The starting design was a 69-residue minibinder that lay with its first helix across the target's beta sheet and its first strand paired along the sheet's edge. The target was a metallo-beta-lactamase domain-containing protein from the SAR116 cluster. All structures and binding outcomes here were predicted by computer, and none was measured.

Target sequence: MAVKNSMARQGQLSWLKLQHPGGCYGYRIDAGGKRFCYLTDNEYDQGQFAQLVDFTAGADLVIWDGMFTNDEQASKAGWGHSSIEQGIDFYQNTDIKRLMITHHAPFRHDDMLAKLEKKLPQGMIFAKDQLRIML

Starting binder: SEEEHRLFQEFVIFLLFQIANALEEYPDAKIELVIGEKDGKFFGSVKSNNEEIEKELREAIEEFLKENQ

Along the binder's helix, Val12, Ile13, Leu16, Phe17, Ile19 and Ala20 covered a largely hydrophobic surface that included target Tyr27, Ile29, Phe36 and Tyr38, while binder His5 hydrogen-bonded to target Asp41. On the binder's strand, Ile31, Leu33 and Ile35 made backbone hydrogen bonds with target Leu135, Ile133 and Leu131, and binder Glu32 formed a salt bridge with target Arg132. Each mutant was made from the best binder so far, called the parent.

## Mutant 1: positions 20 and 43

Changing alanine 20 to glycine and phenylalanine 43 to alanine gave a predicted gain. In the helix, Ala20 had rested against target Ala31 and Phe36, which glycine only grazed. On the second strand, position 43 gave up a faint contact with target Gln130. Removing a methyl group may have let the helix settle more comfortably, but neither mutation was tested alone. Both were carried forward in the new parent.

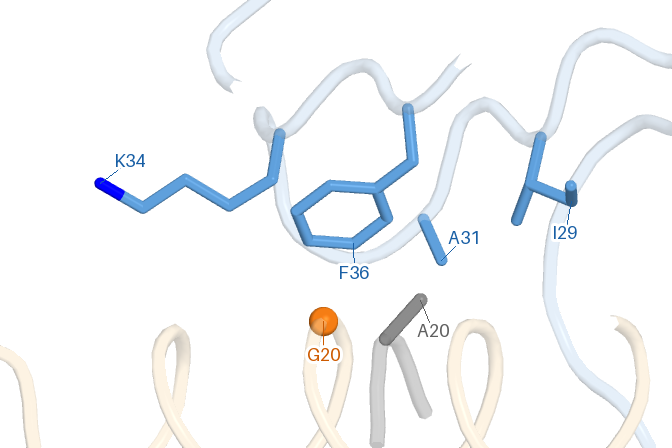
Alanine 20 (old side chain, gray) to glycine (new, orange), with target Ile29, Ala31, Lys34 and Phe36 in blue. Throughout, dashed lines are the polar contacts of just the one model drawn; the text goes by what most predictions agree on, which may be fewer bonds.

## Mutant 2: position 8

Phenylalanine 8 to tyrosine was predicted to be harmless, and the parent was kept. Phe8, early in the helix, had brushed target Tyr38, and tyrosine brushed target Leu131 as well. The added hydroxyl apparently found little to do.

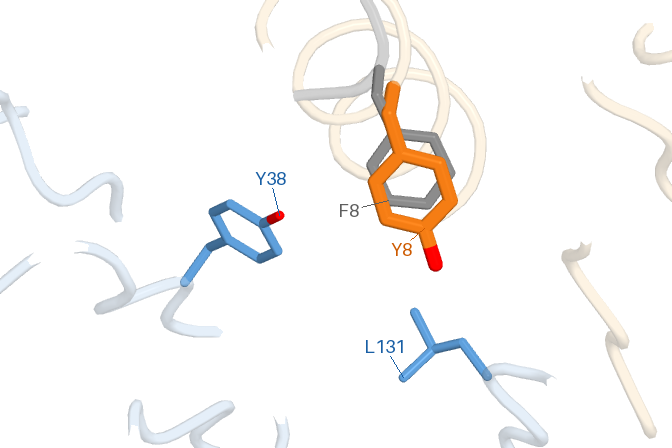
Phenylalanine 8 to tyrosine, beside target Tyr38 and Leu131.

## Mutant 3: positions 16, 17, 19 and 21

Leucine 16 to valine, phenylalanine 17 to methionine, isoleucine 19 to glutamate and asparagine 21 to tyrosine together scored far below the parent. This helix mutant could not be placed reliably on the target. In the parent, Leu16 had lain against target Phe36, Phe17 had reached target Ile29 and its surroundings, and Asn21 had bonded to the backbone of target Gln10. Shortening Leu16, or bringing a charge near target Phe36 and Leu135 at position 19, could have spoiled the hydrophobic face.

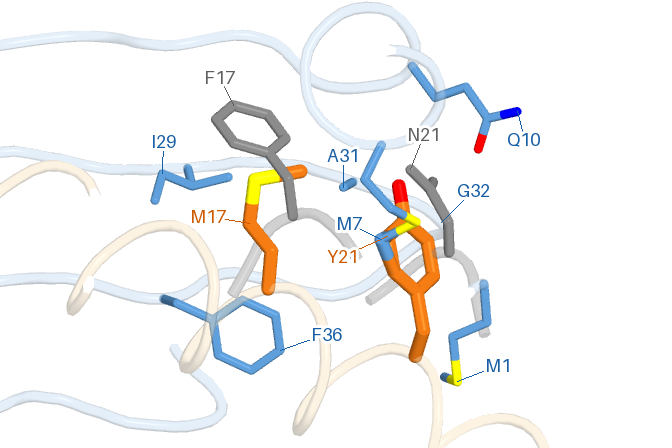
Phenylalanine 17 to methionine and asparagine 21 to tyrosine, with target Gln10, Ile29, Ala31 and Phe36.

## Mutant 4: positions 17, 29, 30 and 32

With phenylalanine 17 to methionine, alanine 29 to isoleucine, lysine 30 to glutamine and glutamate 32 to aspartate, the modelled interaction got weaker. Phe17 had touched target Arg9 through Leu13, Ile29 and Ala31, whereas methionine kept only Ile29, and the binder shifted. Asp32 preserved the salt bridge to target Arg132, and loop positions 29 and 30 still only skimmed target Leu135. The reduced packing in this shifted pose may explain the loss, though no mutation was isolated.

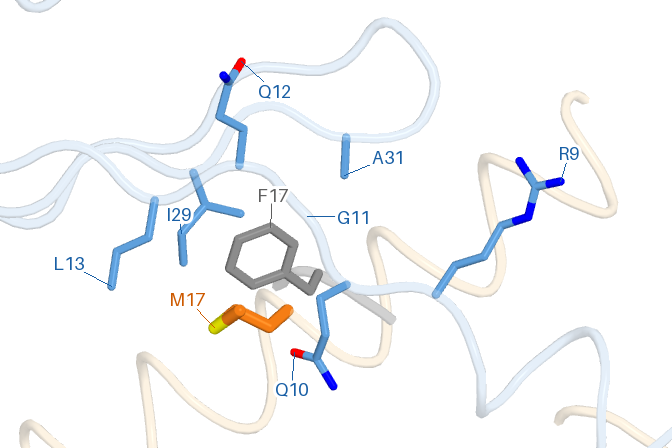
Phenylalanine 17 to methionine, with target Arg9 through Leu13, Ile29 and Ala31.

## Mutant 5: positions 16 and 17

Leucine 16 to methionine with phenylalanine 17 to tryptophan brought a large predicted loss. Met16 kept target Phe36 and reached Ile133. Trp17 lost target Arg9, Gln10 and Ala31, and the bond from binder Asn21 to target Gln10 disappeared. The larger ring may have fitted poorly beside the target's loop, although the flexible Met16 could share the blame.

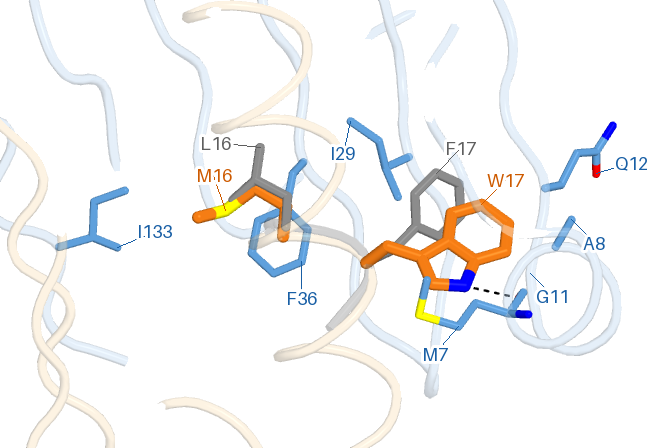
Leucine 16 to methionine and phenylalanine 17 to tryptophan, with target Gly11, Ile29, Phe36 and Ile133.

## Mutant 6: positions 17, 19, 32 and 43

Phenylalanine 17 to methionine, isoleucine 19 to leucine, glutamate 32 to aspartate and alanine 43 to tyrosine were jointly predicted to be helpful, and all entered the new parent. Leu19 settled against target Phe36 and Leu135, which isoleucine had hardly reached. Tyr43 hydrogen-bonded to target Gln130, where alanine had offered nothing. Met17 touched target Gly11, Leu13 and Ile29, and Asp32 retained the salt bridge. Since Met17 and Asp32 had also appeared in the losing mutant 4, Leu19 and Tyr43 were the likelier contributors.

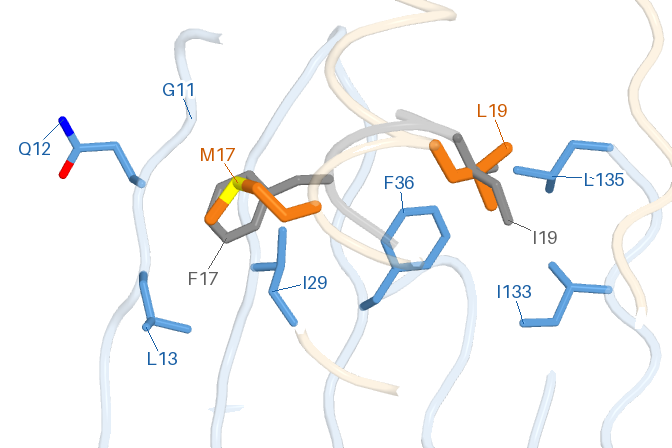
Phenylalanine 17 to methionine and isoleucine 19 to leucine, with target Leu13, Ile29, Phe36 and Leu135.

## Mutant 7: position 56

Glutamate 56 to alanine scored level with the parent and was not retained. Neither side chain at this site on the second helix made lasting contact with the target, which probably accounts for the indifference.

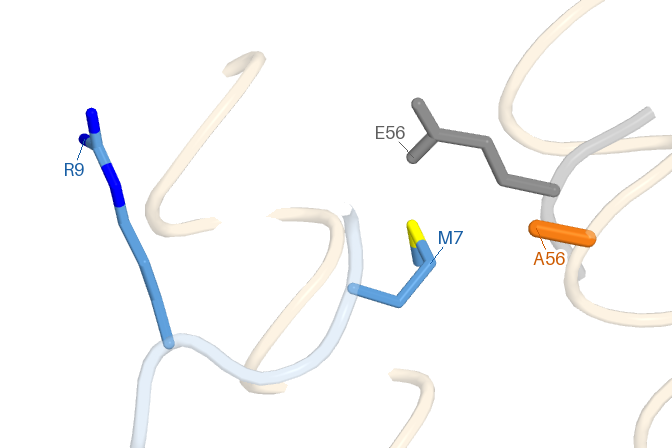
Glutamate 56 to alanine, with target Met7 and Arg9.

## Mutant 8: position 24

Shortening glutamate 24 to aspartate left the modelled interaction essentially unchanged, so the parent stood. Both acids, late in the first helix, rested against target Gly32, suggesting that the extra methylene was dispensable.

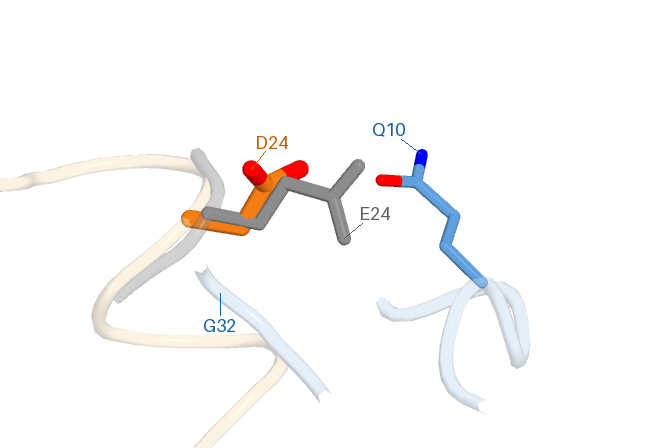
Glutamate 24 to aspartate, with target Gln10 and Gly32.

## Mutant 9: positions 5, 12, 63 and 67

The combination of histidine 5 to tyrosine, valine 12 to arginine, glutamate 63 to glutamine and glutamate 67 to threonine was predicted to be very harmful. Tyr5 hydrogen-bonded to target His103 as well as Asp41, and positions 63 and 67, on the second helix, stayed clear of the target. Arg12 gained a hydrogen bond to target Tyr38 but lost valine's contact with target Leu131, and binder Leu16 came away from target Phe36. A long, charged side chain in the hydrophobic face was the most plausible cause, despite the new hydrogen bonds.

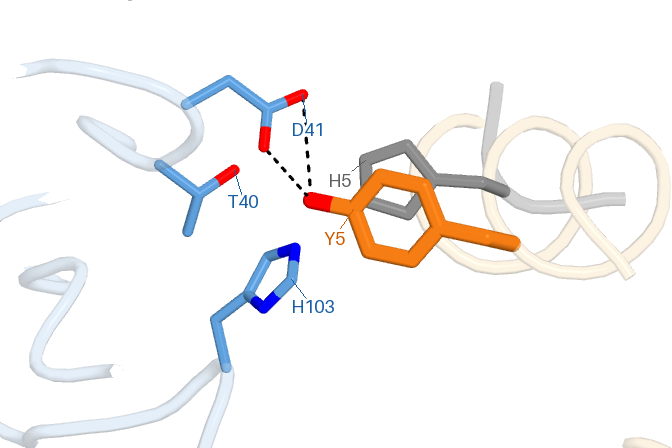
Histidine 5 to tyrosine, with target Thr40, Asp41 and His103.

## Mutant 10: position 5

Histidine 5 to arginine produced neither a predicted gain nor a loss, and was not kept. Arginine gave up the hydrogen bond to target Asp41 and leaned on target His103. That bond therefore seemed inessential.

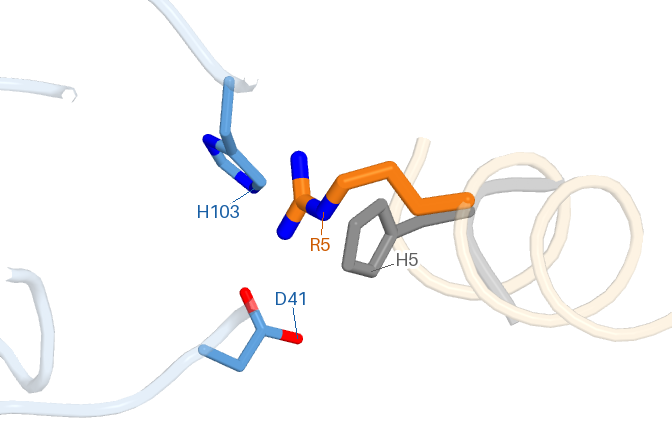
Histidine 5 to arginine, with target Asp41 and His103.

## Mutant 11: positions 37 and 67

Glutamate 37 to histidine and glutamate 67 to arginine were predicted to be harmless, leaving the parent in place. On the first strand, His37 turned a slight contact with target Asp129 into a backbone hydrogen bond, a kind that requires no particular side chain. Position 67 remained outside the interface.

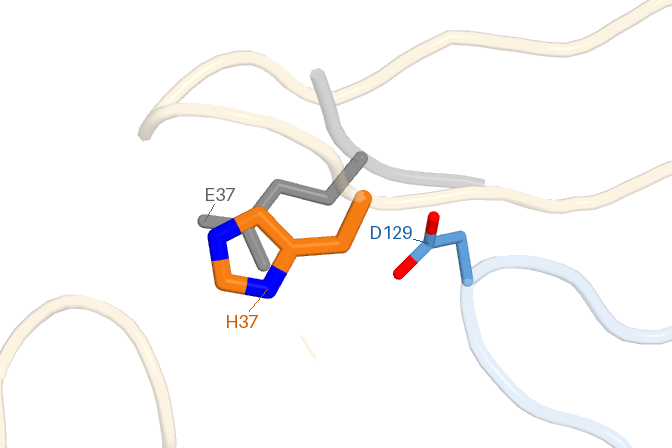
Glutamate 37 to histidine, beside target Asp129.

## Mutant 12: positions 24, 25, 35 and 36

After glutamate 24 to lysine, glutamate 25 to aspartate, isoleucine 35 to glutamate and glycine 36 to alanine, the modelled interaction became much weaker. No trustworthy arrangement of the complex emerged. In the parent, Glu24 had touched target Gly32, Ile35 had paired with target Leu131, and Gly36 had lain near target Asp129 and Gln130. A new charge and an added methyl group might have disturbed the strand pairing, but the helix mutations could not be excluded.

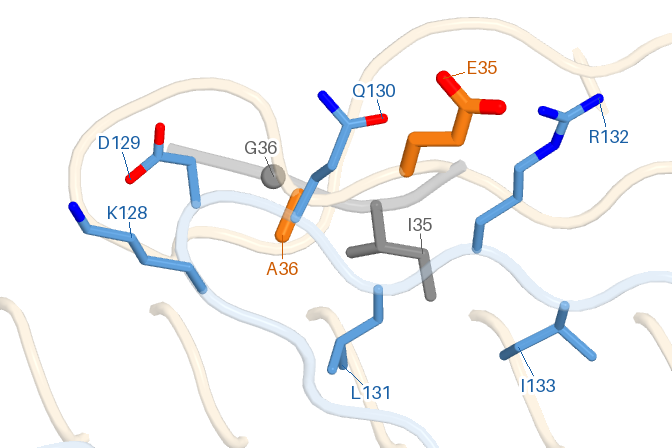
Isoleucine 35 to glutamate and glycine 36 to alanine, laid onto the parent's pose beside target Lys128 through Ile133.

## Mutant 13: positions 20, 30, 31 and 67

A mutant carrying glycine 20 to methionine, lysine 30 to arginine, isoleucine 31 to arginine and glutamate 67 to aspartate scored far below the parent. Gly20 had made a backbone hydrogen bond with target Gly32. Methionine replaced it with side-chain contacts to target Ile29, Ala31, Lys34 and Phe36, while binder Leu19 lost target Phe36. The bulk may have propped the helix away from the sheet. Arg31 kept the backbone bond to target Leu135, though its charge could also have been costly.

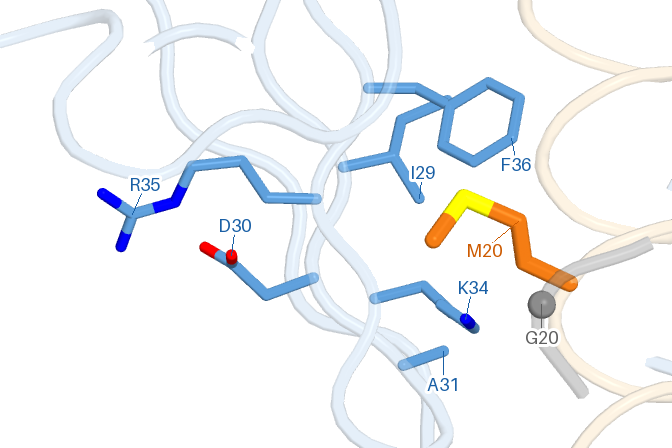
Glycine 20 to methionine, with target Ile29, Ala31, Lys34 and Phe36.

## Mutant 14: positions 10, 17, 19 and 21

Glutamate 10 to alanine, methionine 17 to phenylalanine, leucine 19 to valine and asparagine 21 to tyrosine scored about even with the parent, which was retained. Phe17 added target Gln12 and Ala31 to methionine's contacts, and Tyr21 traded target Gln10 for Gly11 and Ala31. Meanwhile Val19 scarcely reached target Phe36 and Leu135, and Ala10 lost target Met1. These effects may have cancelled. With Met17 and Tyr21 each tolerated in some setting, suspicion for mutant 3 fell more heavily on Val16 and Glu19.

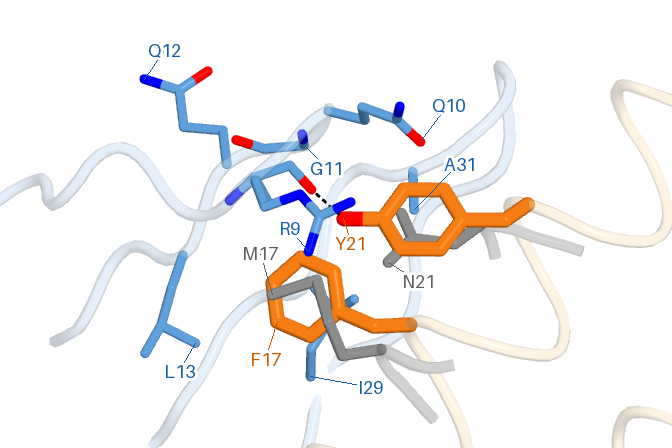
Methionine 17 to phenylalanine and asparagine 21 to tyrosine, with target Arg9 through Leu13, Ile29 and Ala31.

## Mutant 15: positions 10, 13, 16 and 33

Changing glutamate 10 to methionine, isoleucine 13 to histidine, leucine 16 to lysine and leucine 33 to isoleucine caused a large predicted loss. The binder's position became too uncertain to read new contacts. Previously Ile13 had met target Tyr27, Leu16 had covered target Ile29 and Phe36, and Leu33 had paired with target Ile133. Burying polar groups costs them their contact with water, so Lys16 and His13 were reasonable suspects.

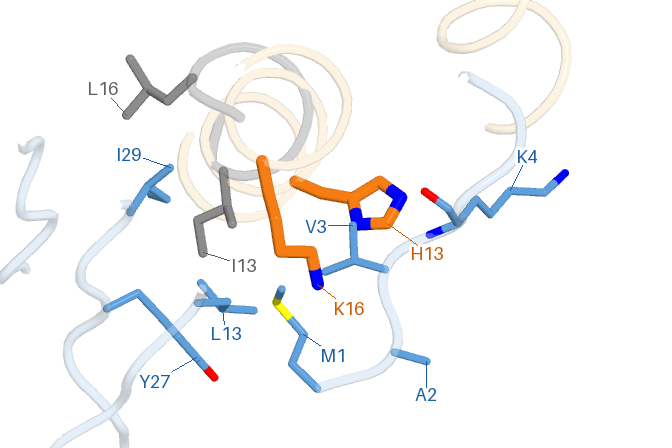
Leucine 16 to lysine and isoleucine 13 to histidine, laid onto the parent's pose near target Leu13, Tyr27 and Ile29.

## Mutant 16: position 25

With glutamate 25 to aspartate alone, the modelled interaction got stronger, and this mutant became the parent. Glu25, at the end of the first helix, had no stable partner on the target, whereas aspartate lightly touched target Asn5 and Ser6. Binder Leu16 also gained contact with target Ile133. The helix may have seated a little differently, but such small changes do not fully explain the gain.

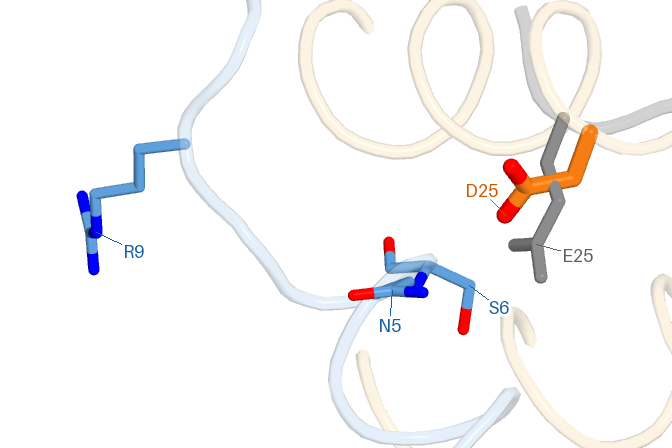
Glutamate 25 to aspartate, with target Asn5, Ser6 and Arg9.

## Mutant 17: positions 8, 16, 23 and 35

Together, phenylalanine 8 to threonine, leucine 16 to phenylalanine, leucine 23 to isoleucine and isoleucine 35 to threonine were predicted to be severely harmful. Phe16 kept leucine's contacts and extended to target Leu61 and Ile63, while position 23 moved from target Lys34 to Leu135. Thr8 stayed peripheral, and Thr35 still paired with target Leu131. However, binder Leu19 lost target Phe36, and binder Gly20 and Glu37 lost their backbone bonds to target Gly32 and Asp129. The larger ring may have won its contacts by displacing the rest of the binder, although it was not tested alone.

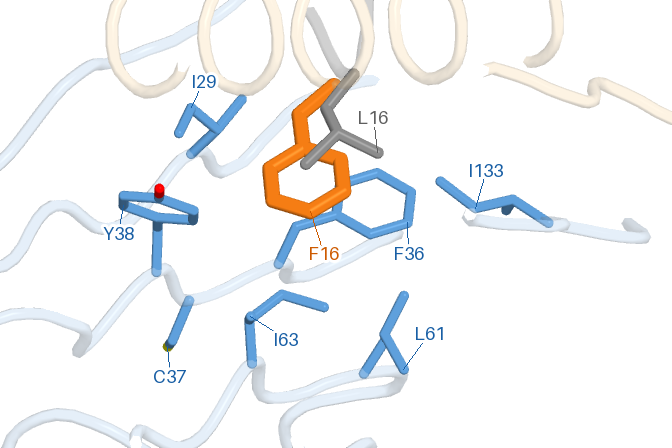
Leucine 16 to phenylalanine, with target Ile29, Phe36, Leu61, Ile63 and Ile133.

## The resulting design

Mutant 16 was the best design overall, scoring far above the start with a confidently predicted interface. It carried Gly20 from mutant 1, Met17, Leu19, Asp32 and Tyr43 from mutant 6, and its own Asp25.

Final binder: SEEEHRLFQEFVIFLLMQLGNALEDYPDAKIDLVIGEKDGKFYGSVKSNNEEIEKELREAIEEFLKENQ

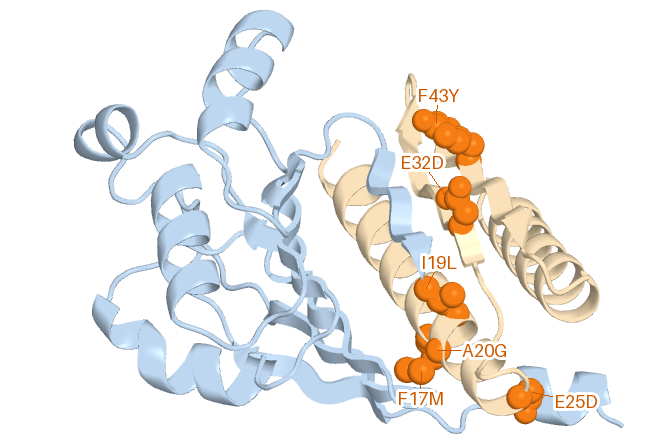
The final complex, with the target pale blue, the binder pale orange and side chains that differ from the start as orange spheres.

The predictions favored a hydrophobic helix face lying close against the target's sheet. Binder Val12 and Ile13 covered target Tyr38, Leu131, Tyr27 and Ile29, while binder Leu16 and Leu19 shared target Phe36. Position 17 accepted methionine or phenylalanine, depending on its neighbors, and glycine suited position 20, where the backbone bonded to target Gly32. Aspartate was preferred to glutamate at 25, the only gain traced to a single mutation.

They also favored an intact edge strand, with binder positions 31, 33, 35 and 37 bonded to the backbone of target Leu135, Ile133, Leu131 and Asp129. Alongside it, an acid at 32 paired with target Arg132, and binder Tyr43 reached target Gln130. Binder positions 5, 8, 24 and 56 tolerated the single mutations tried.

The changes to avoid, inferred from mutants with several mutations each, were charge at binder positions 12, 16, 19, 31 or 35, a polar residue at 13, tryptophan at 17 and bulk at 20. Every mutant that replaced Leu16 suffered a large predicted loss, even when the replacement touched more of the target, so the predictions favored keeping leucine there.